# Mutating a minibinder against the transcriptional regulator Spx

Target, Spx from Bacillaceae: MNQWVLYGKRGNPAFDIMKAWMVNNGMPYEGRSIYDVKRADVEQLAALAGDARKLVYPDAFSFSMINPQRQTEKGQISIIQDGNLSQEEIVDKIMDFPSLLITPLLTDGKRLIIGYDLETLVNTFRFVKVKDVTMA

Starting binder, 86 residues: SKFKLIKAVFKEAKKNPGKAVELIKDLIKKLGVNVDKEIKFSFKYLKDALKKGDKGNALLAIRSFEYFIVKPLFGEGYEDYWEDDN

The predicted pose of the binder on its target:
Amino acid sequence: MNQWVLYGKRGNPAFDIMKAWMVNNGMPYEGRSIYDVKRADVEQLAALAGDARKLVYPDAFSFSMINPQRQTEKGQISIIQDGNLSQEEIVDKIMDFPSLLITPLLTDGKRLIIGYDLETLVNTFRFVKVKDVTMA
Amino acid sequence: SKFKLIKAVFKEAKKNPGKAVELIKDLIKKLGVNVDKEIKFSFKYLKDALKKGDKGNALLAIRSFEYFIVKPLFGEGYEDYWEDDN
Repeated sequence: MNQWVLYGKRGNPAFDIMKAWMVNNGMPYEGRSIYDVKRADVEQLAALAGDARKLVYPDAFSFSMINPQRQTEKGQISIIQDGNLSQEEIVDKIMDFPSLLITPLLTDGKRLIIGYDLETLVNTFRFVKVKDVTMA
Repeated sequence: SKFKLIKAVFKEAKKNPGKAVELIKDLIKKLGVNVDKEIKFSFKYLKDALKKGDKGNALLAIRSFEYFIVKPLFGEGYEDYWEDDN
């Protein structure tokens, strides 16, 4: 059985909905705060995504709508998305500013779901666990 | 305002999931919300959950609708929408 890890932060509506979905559908997971990530975790996520830029909000507007009080981090978005940073440099910035990470992030070490994506959740777990009985 | 209308519709849909499809369709029409892939899938998921009598997944579908409708109007995770005693 794969160990699912769900990264997020308290108060994020997408994270709250995804947790509720996992619980309701009997999908065990380990919850982690993005503020507790280790560099190795971020490197794993970046490798699964194929590009660390995919883990980061695509623009300052998207970031600020979720993180309105994080002005220093806002400035990093364009440097990451529009610049010529190496993957290692992007990971460095994520380690400095974990709020740059899109949340929620769900992985079993082989697959990665970025953000709340209901169709991908349903398709990913369609054949992993069968509900015993549906109550009427 | 749009804010209060959306909250009221979703409050009622969560109380009465059997009417949620009609309530949400009416809301989408009133607001002129673009029906994207996420909204289309949420309708399919809600209808399937209701057909199966799966109340838990019906409520999750309704919460997904709320998120997907609010996101393009106010942005993902818009604080003022989600903070209030809703």

The site was mostly helical, including the target's Pro13 to Asn25 and Leu118 to Val122, with the target's Tyr116 in a loop. Binder helices 3 and 4 made most of the starting contacts.

All structures and binding changes came from a computational model, and none was measured. Each variant was compared with its parent, the best design up to that point. Residues belong to the binder unless assigned to the target.

## Leu60Ile

With isoleucine in place of Leu60, predicted affinity rose. Both side chains lay against the target's Ala20, Trp21 and Asn24 from helix 4. Isoleucine branches closer to the backbone and may have fitted this largely nonpolar patch better, though the unchanged contacts did not show why. This variant became the parent.

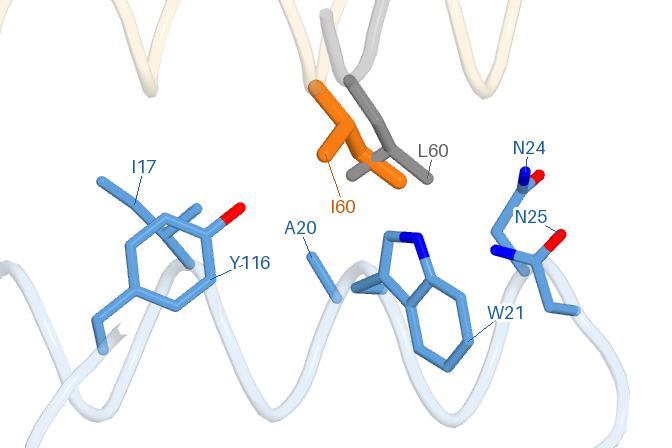
Isoleucine (orange) in place of Leu60 (gray), near target Ala20, Trp21 and Asn24 (blue). These views use one predicted model apiece and draw its polar contacts as dashes; the description keeps to bonds found in a majority of the models.

## Phe41Trp, Ser42Asn, Phe74Met

Tryptophan in place of Phe41, asparagine in place of Ser42 and methionine in place of Phe74 should, if tested, come out behind the parent. Trp41 kept helix 3's contacts with target Leu118, Glu119 and Val122, and Asn42 still only grazed target Leu118. Loop residue 74 lost its faint contacts.

The binder shifted, taking Tyr67 off target Ile17 and bringing Glu38 near the like-charged target Asp117. The bulkier tryptophan may have contributed, but was not tested alone.

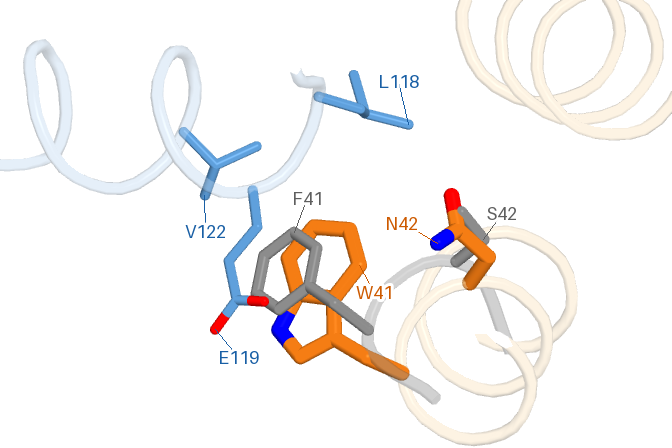
Tryptophan in place of Phe41 and asparagine in place of Ser42, with target Leu118, Glu119 and Val122.

## Phe41Tyr, Asp54His, Tyr67Phe, Lys71Val

With tyrosine in place of Phe41, histidine in place of Asp54, phenylalanine in place of Tyr67 and valine in place of Lys71, computed affinity came out far behind the parent's. Positions 41 and 71 kept their partners, while loop residue His54 met target Asp132.

Phe67, lacking the hydroxyl, held target Pro13, Ala14 and Ile17 but lost target Tyr116. Ile60 lost target Asn24, and Glu38 approached target Asp117. Thinner packing and charge repulsion were both plausible causes.

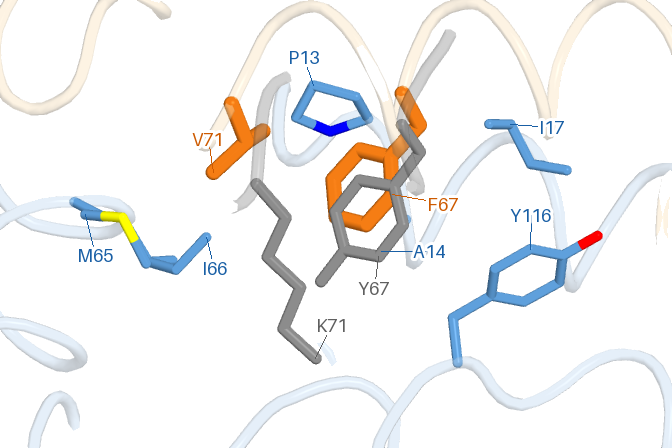
Phenylalanine in place of Tyr67 and valine in place of Lys71, with target Ile17, Met65 and Tyr116.

## Ser42Thr, Asn57Tyr, Ile60Met, Phe74Leu

Threonine in place of Ser42, tyrosine in place of Asn57, methionine in place of Ile60 and leucine in place of Phe74: a large predicted impairment. Asn57, on helix 4, had hydrogen-bonded to target Asn24 and Asn25, whereas tyrosine touched both but bonded only to the latter. A small amide probably suited these two amides better.

Met60 kept the same partners, Leu74 made no lasting contact, and the binder shifted. New packing of Thr42 on target Leu118 and Tyr78 on target Pro13 did not compensate.

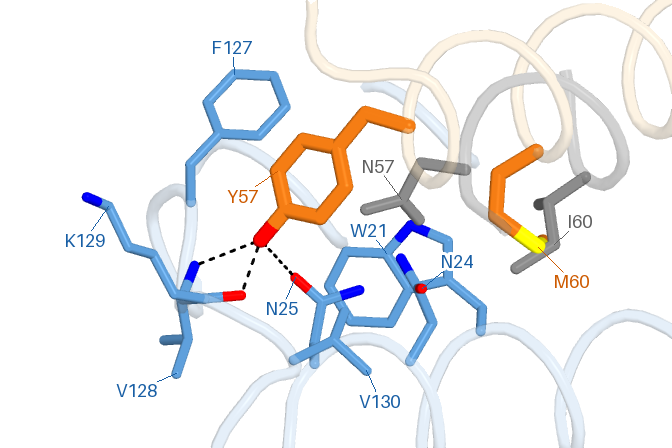
Methionine in place of Ile60 and tyrosine in place of Asn57, with target Trp21, Asn24 and Asn25.

## Phe68Arg

In the variant with arginine in place of Phe68, the modelled interaction was preserved. The helix 4 phenylalanine had rested against target Tyr116, while arginine found no stable partner. That ring contact was apparently dispensable. The parent was kept.

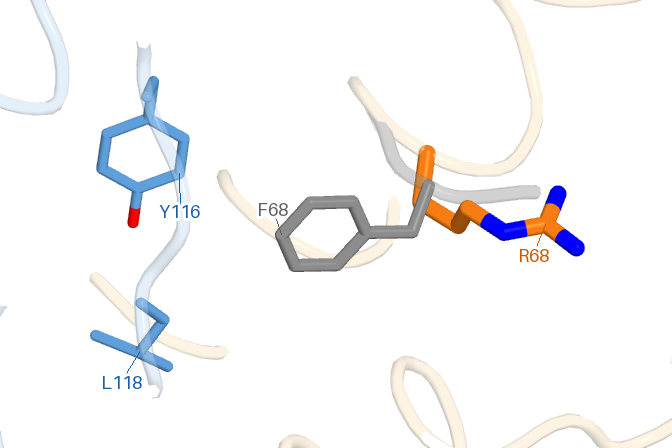
Arginine in place of Phe68, with target Tyr116 and Leu118.

## Phe41Pro, Arg63Tyr, Phe74Leu

With proline in place of Phe41, tyrosine in place of Arg63 and leucine in place of Phe74, predicted affinity fell sharply. No reliable complex emerged, so new contacts could not be read. Proline removed the ring covering target Leu118 and Val122 and, lacking a backbone NH, may have distorted helix 3. Replacing Arg63, which had lain against target Ile17, could also have mattered.

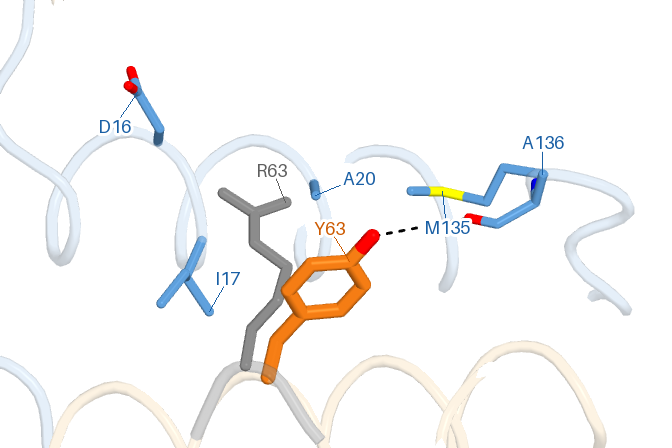
Tyrosine in place of Arg63, with target Asp16, Ile17 and Ala20.

## Phe3Tyr

Tyrosine in place of Phe3 should test level with the parent. Neither ring engaged the target from helix 1, so the added hydroxyl presumably had nothing to bind. The mutation was dropped.

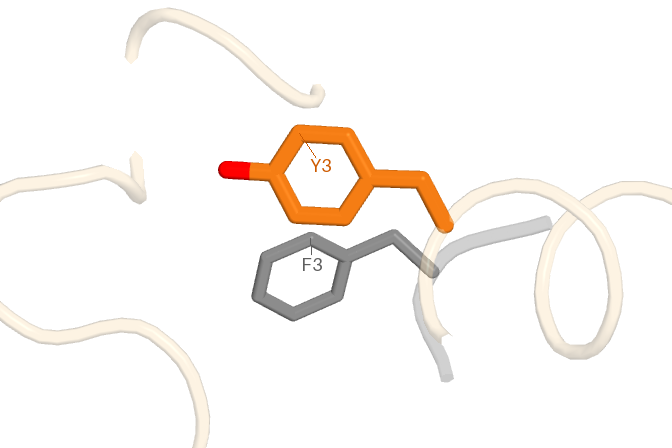
Tyrosine in place of Phe3, with the old binder laid onto the new pose and no target residue close enough to draw.

## Lys37Arg, Tyr45Trp, Ser64Ile

For arginine in place of Lys37, tryptophan in place of Tyr45 and isoleucine in place of Ser64, predicted affinity came out far below the parent's. The model could not place this binder with confidence.

Lys37 had only brushed target Glu119, but the other two residues had made hydrogen bonds: Tyr45, on helix 3, to target Trp21, and Ser64, on helix 4, to target Tyr116. Both replacements removed a hydroxyl and added bulk, and either might have disrupted the fit.

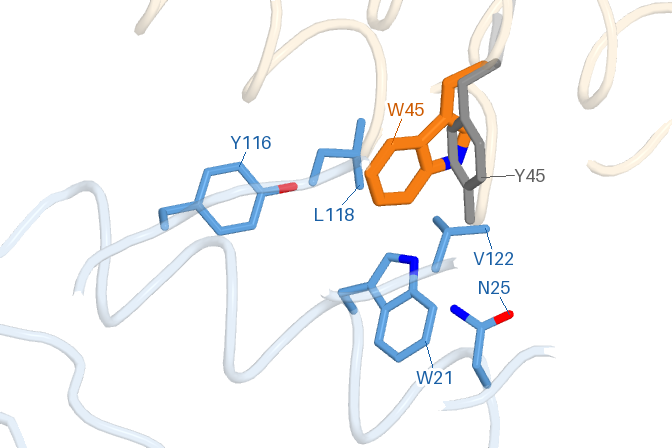
Tryptophan in place of Tyr45, with the variant laid onto the parent's pose near target Trp21, Leu118 and Val122.

## Ser64Glu

Glutamate in place of Ser64: a probable severe impairment. Again no trustworthy binding position was found, this time after a single mutation. Serine had sat against target Tyr116 while hydrogen-bonding to it, and a longer, charged side chain probably could not be accommodated there.

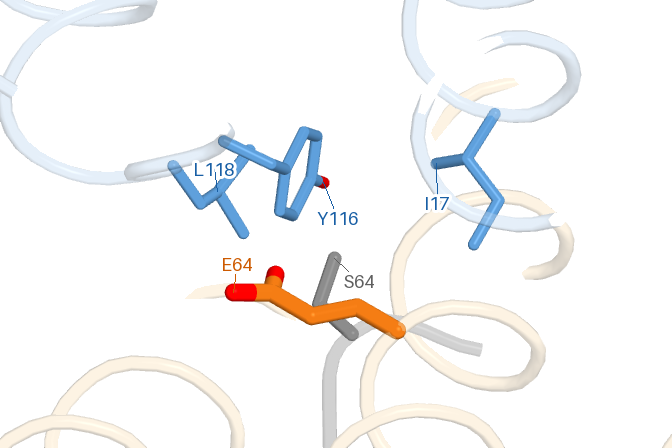
Glutamate in place of Ser64, with target Ile17, Tyr116 and Leu118.

## Asn34Lys, Phe65Leu, Phe68Arg, Gly77Asp

In the variant with lysine in place of Asn34, leucine in place of Phe65, arginine in place of Phe68 and aspartate in place of Gly77, the computed interaction was strengthened. Arg68 traded ring packing on target Tyr116 for a hydrogen bond to its backbone. The other three positions stayed out of contact, and Glu38 came near target Asp117.

Arginine alone had made neither that bond nor a gain, so the accompanying mutations may have helped position it. All four were carried forward.

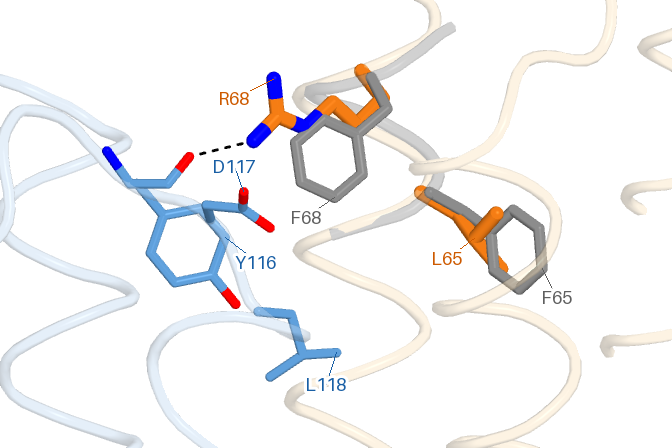
Arginine in place of Phe68 and leucine in place of Phe65, with target Tyr116, Asp117 and Leu118.

## Asp26Lys, Asp48Glu, Asp84Phe

With lysine in place of Asp26, glutamate in place of Asp48 and phenylalanine in place of Asp84, predicted affinity held steady. Only Phe84, on helix 5, reached the target, touching its Gly11, Asn12 and Pro13. This added packing brought no net benefit, perhaps because it lay at the rim. The parent stayed.

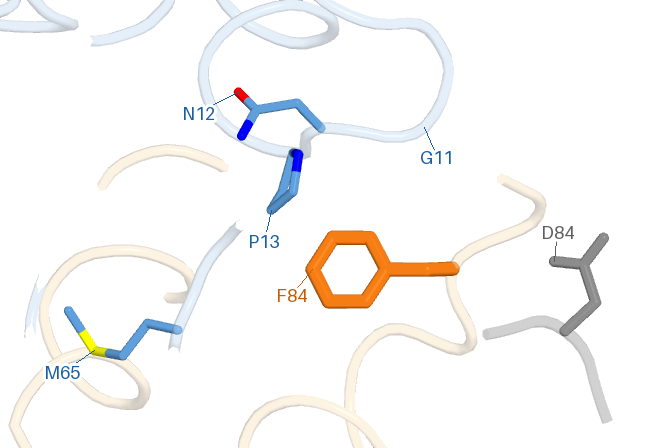
Phenylalanine in place of Asp84 near target Gly11, Asn12 and Pro13, with the old binder laid onto the new pose.

## Pro72Glu

If tested, glutamate in place of Pro72 should come out even with the parent. The helix 4 proline had only skimmed target Met65, so losing that contact apparently cost little. Proline was retained.

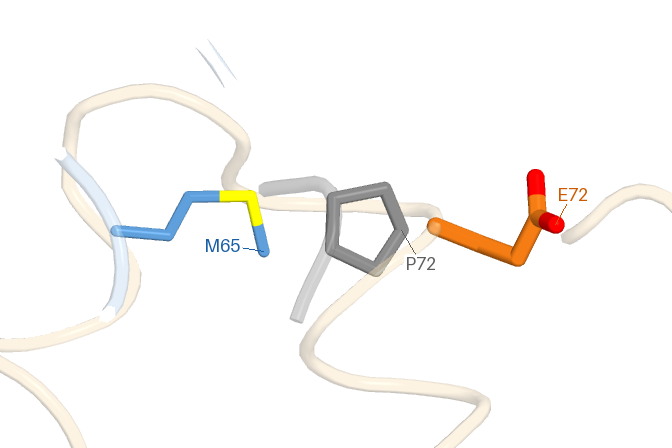
Glutamate in place of Pro72, with target Met65.

## Glu38Lys, Lys52Ser, Glu83Ala

With lysine in place of Glu38, serine in place of Lys52 and alanine in place of Glu83, modelled affinity came out ahead of the parent's. Glu38, on helix 3, had put a negative charge beside target Asp117. Lysine made only slight contact there, suggesting relief of repulsion more than a new salt bridge.

Tyr45 also gained packing on target Trp21, and Asp54 a hydrogen bond to target Asn24. Positions 52 and 83 made no lasting contact, but indirect effects could not be excluded. This variant became the parent.

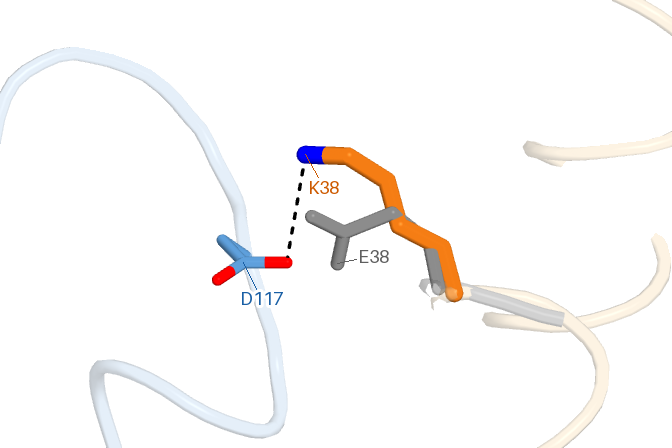
Lysine in place of Glu38, with target Asp117.

## Phe41Val, Arg68His, Glu79Trp

Valine in place of Phe41, histidine in place of Arg68 and tryptophan in place of Glu79: a probable impairment. The small valine reached target Glu119 but lost target Leu118 and Val122. The shorter His68 gave up the backbone bond to target Tyr116, and residue 79, on helix 5, moved from target Pro68 to target Pro13. Either of the first two losses could have explained the decline.

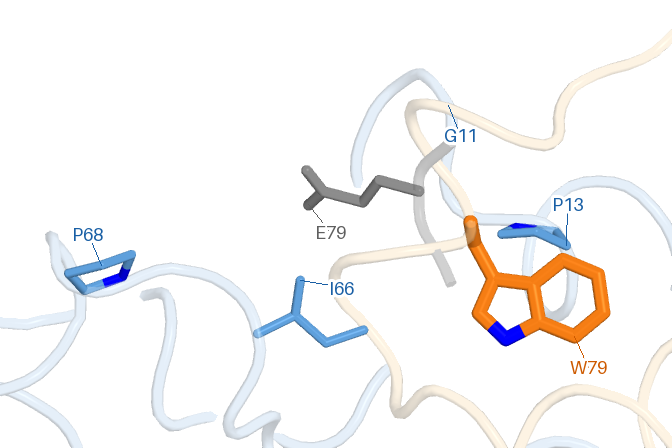
Tryptophan in place of Glu79, with target Pro13, Ile66 and Pro68.

## Ser64Val, Gly75Met, Glu76Ala

In the variant with valine in place of Ser64, methionine in place of Gly75 and alanine in place of Glu76, the predicted interaction was greatly weakened. Valine still touched target Tyr116 but had no hydroxyl to bond with it, a likely cost given the other replacements of this serine.

In the loop, Met75 packed against target Phe61, Ser64 and Met65, while Ala76 lost a marginal contact with target Pro68. Tyr67 replaced Tyr78 against target Pro13.

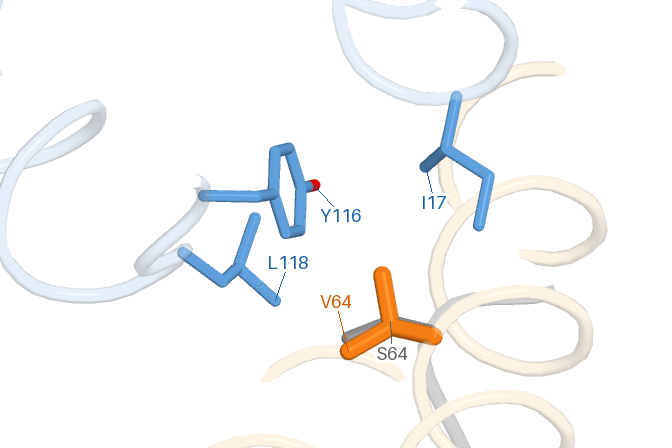
Valine in place of Ser64, with target Ile17, Tyr116 and Leu118.

## Phe41His

With histidine in place of Phe41, computed affinity fell. Histidine kept target Leu118 and Glu119 but lost target Val122. Tyr45 also lost its packing on target Trp21, although Tyr67 gained target Pro13. The smaller, more polar ring probably covered this hydrophobic patch less well.

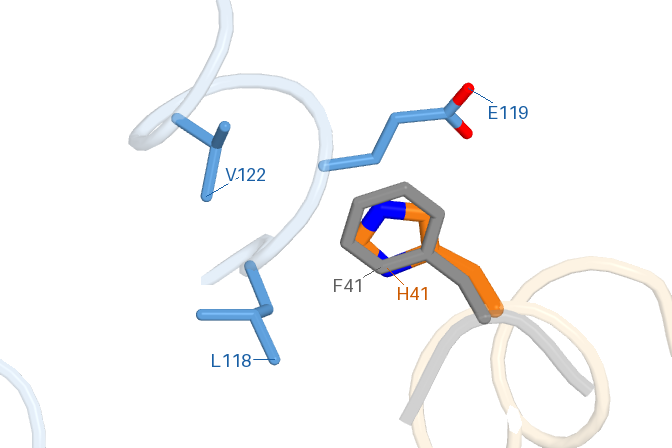
Histidine in place of Phe41, with target Leu118, Glu119 and Val122.

## The final design and the target's preferences

The best design was the variant that introduced Lys38, Ser52 and Ala83, and it inherited Lys34, Ile60, Leu65, Arg68 and Asp77. It was predicted to bind far better than the starting binder, with a confidently modelled interface.

Final binder: SKFKLIKAVFKEAKKNPGKAVELIKDLIKKLGVKVDKKIKFSFKYLKDALKSGDKGNALIAIRSLEYRIVKPLFGEDYEDYWADDN

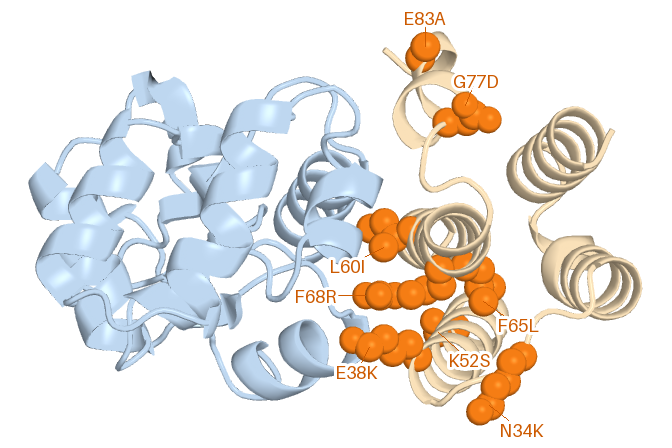
The final complex, with the target pale blue, the binder pale orange and side chains differing from the start as orange spheres.

The predictions favored phenylalanine at 41 over target Leu118 and Val122, isoleucine at 60 against target Ala20 and Trp21, and a small hydroxyl-bearing serine at 64 beside target Tyr116. Single mutations supported each of these choices.

Evidence from combined mutations favored Tyr45 bonding to target Trp21, Asn57 pairing with target Asn24 and Asn25, and Tyr67 spanning target Ile17 and Tyr116. Arg68 and Lys38 each appeared in an improved combination, the first reaching the backbone of target Tyr116 and the second replacing an acid near target Asp117.

The predictions argued against larger side chains at 64, smaller or more polar ones at 41 and, more tentatively, negative charge at 38. Extra hydrophobic contacts at the rim brought no evident gain.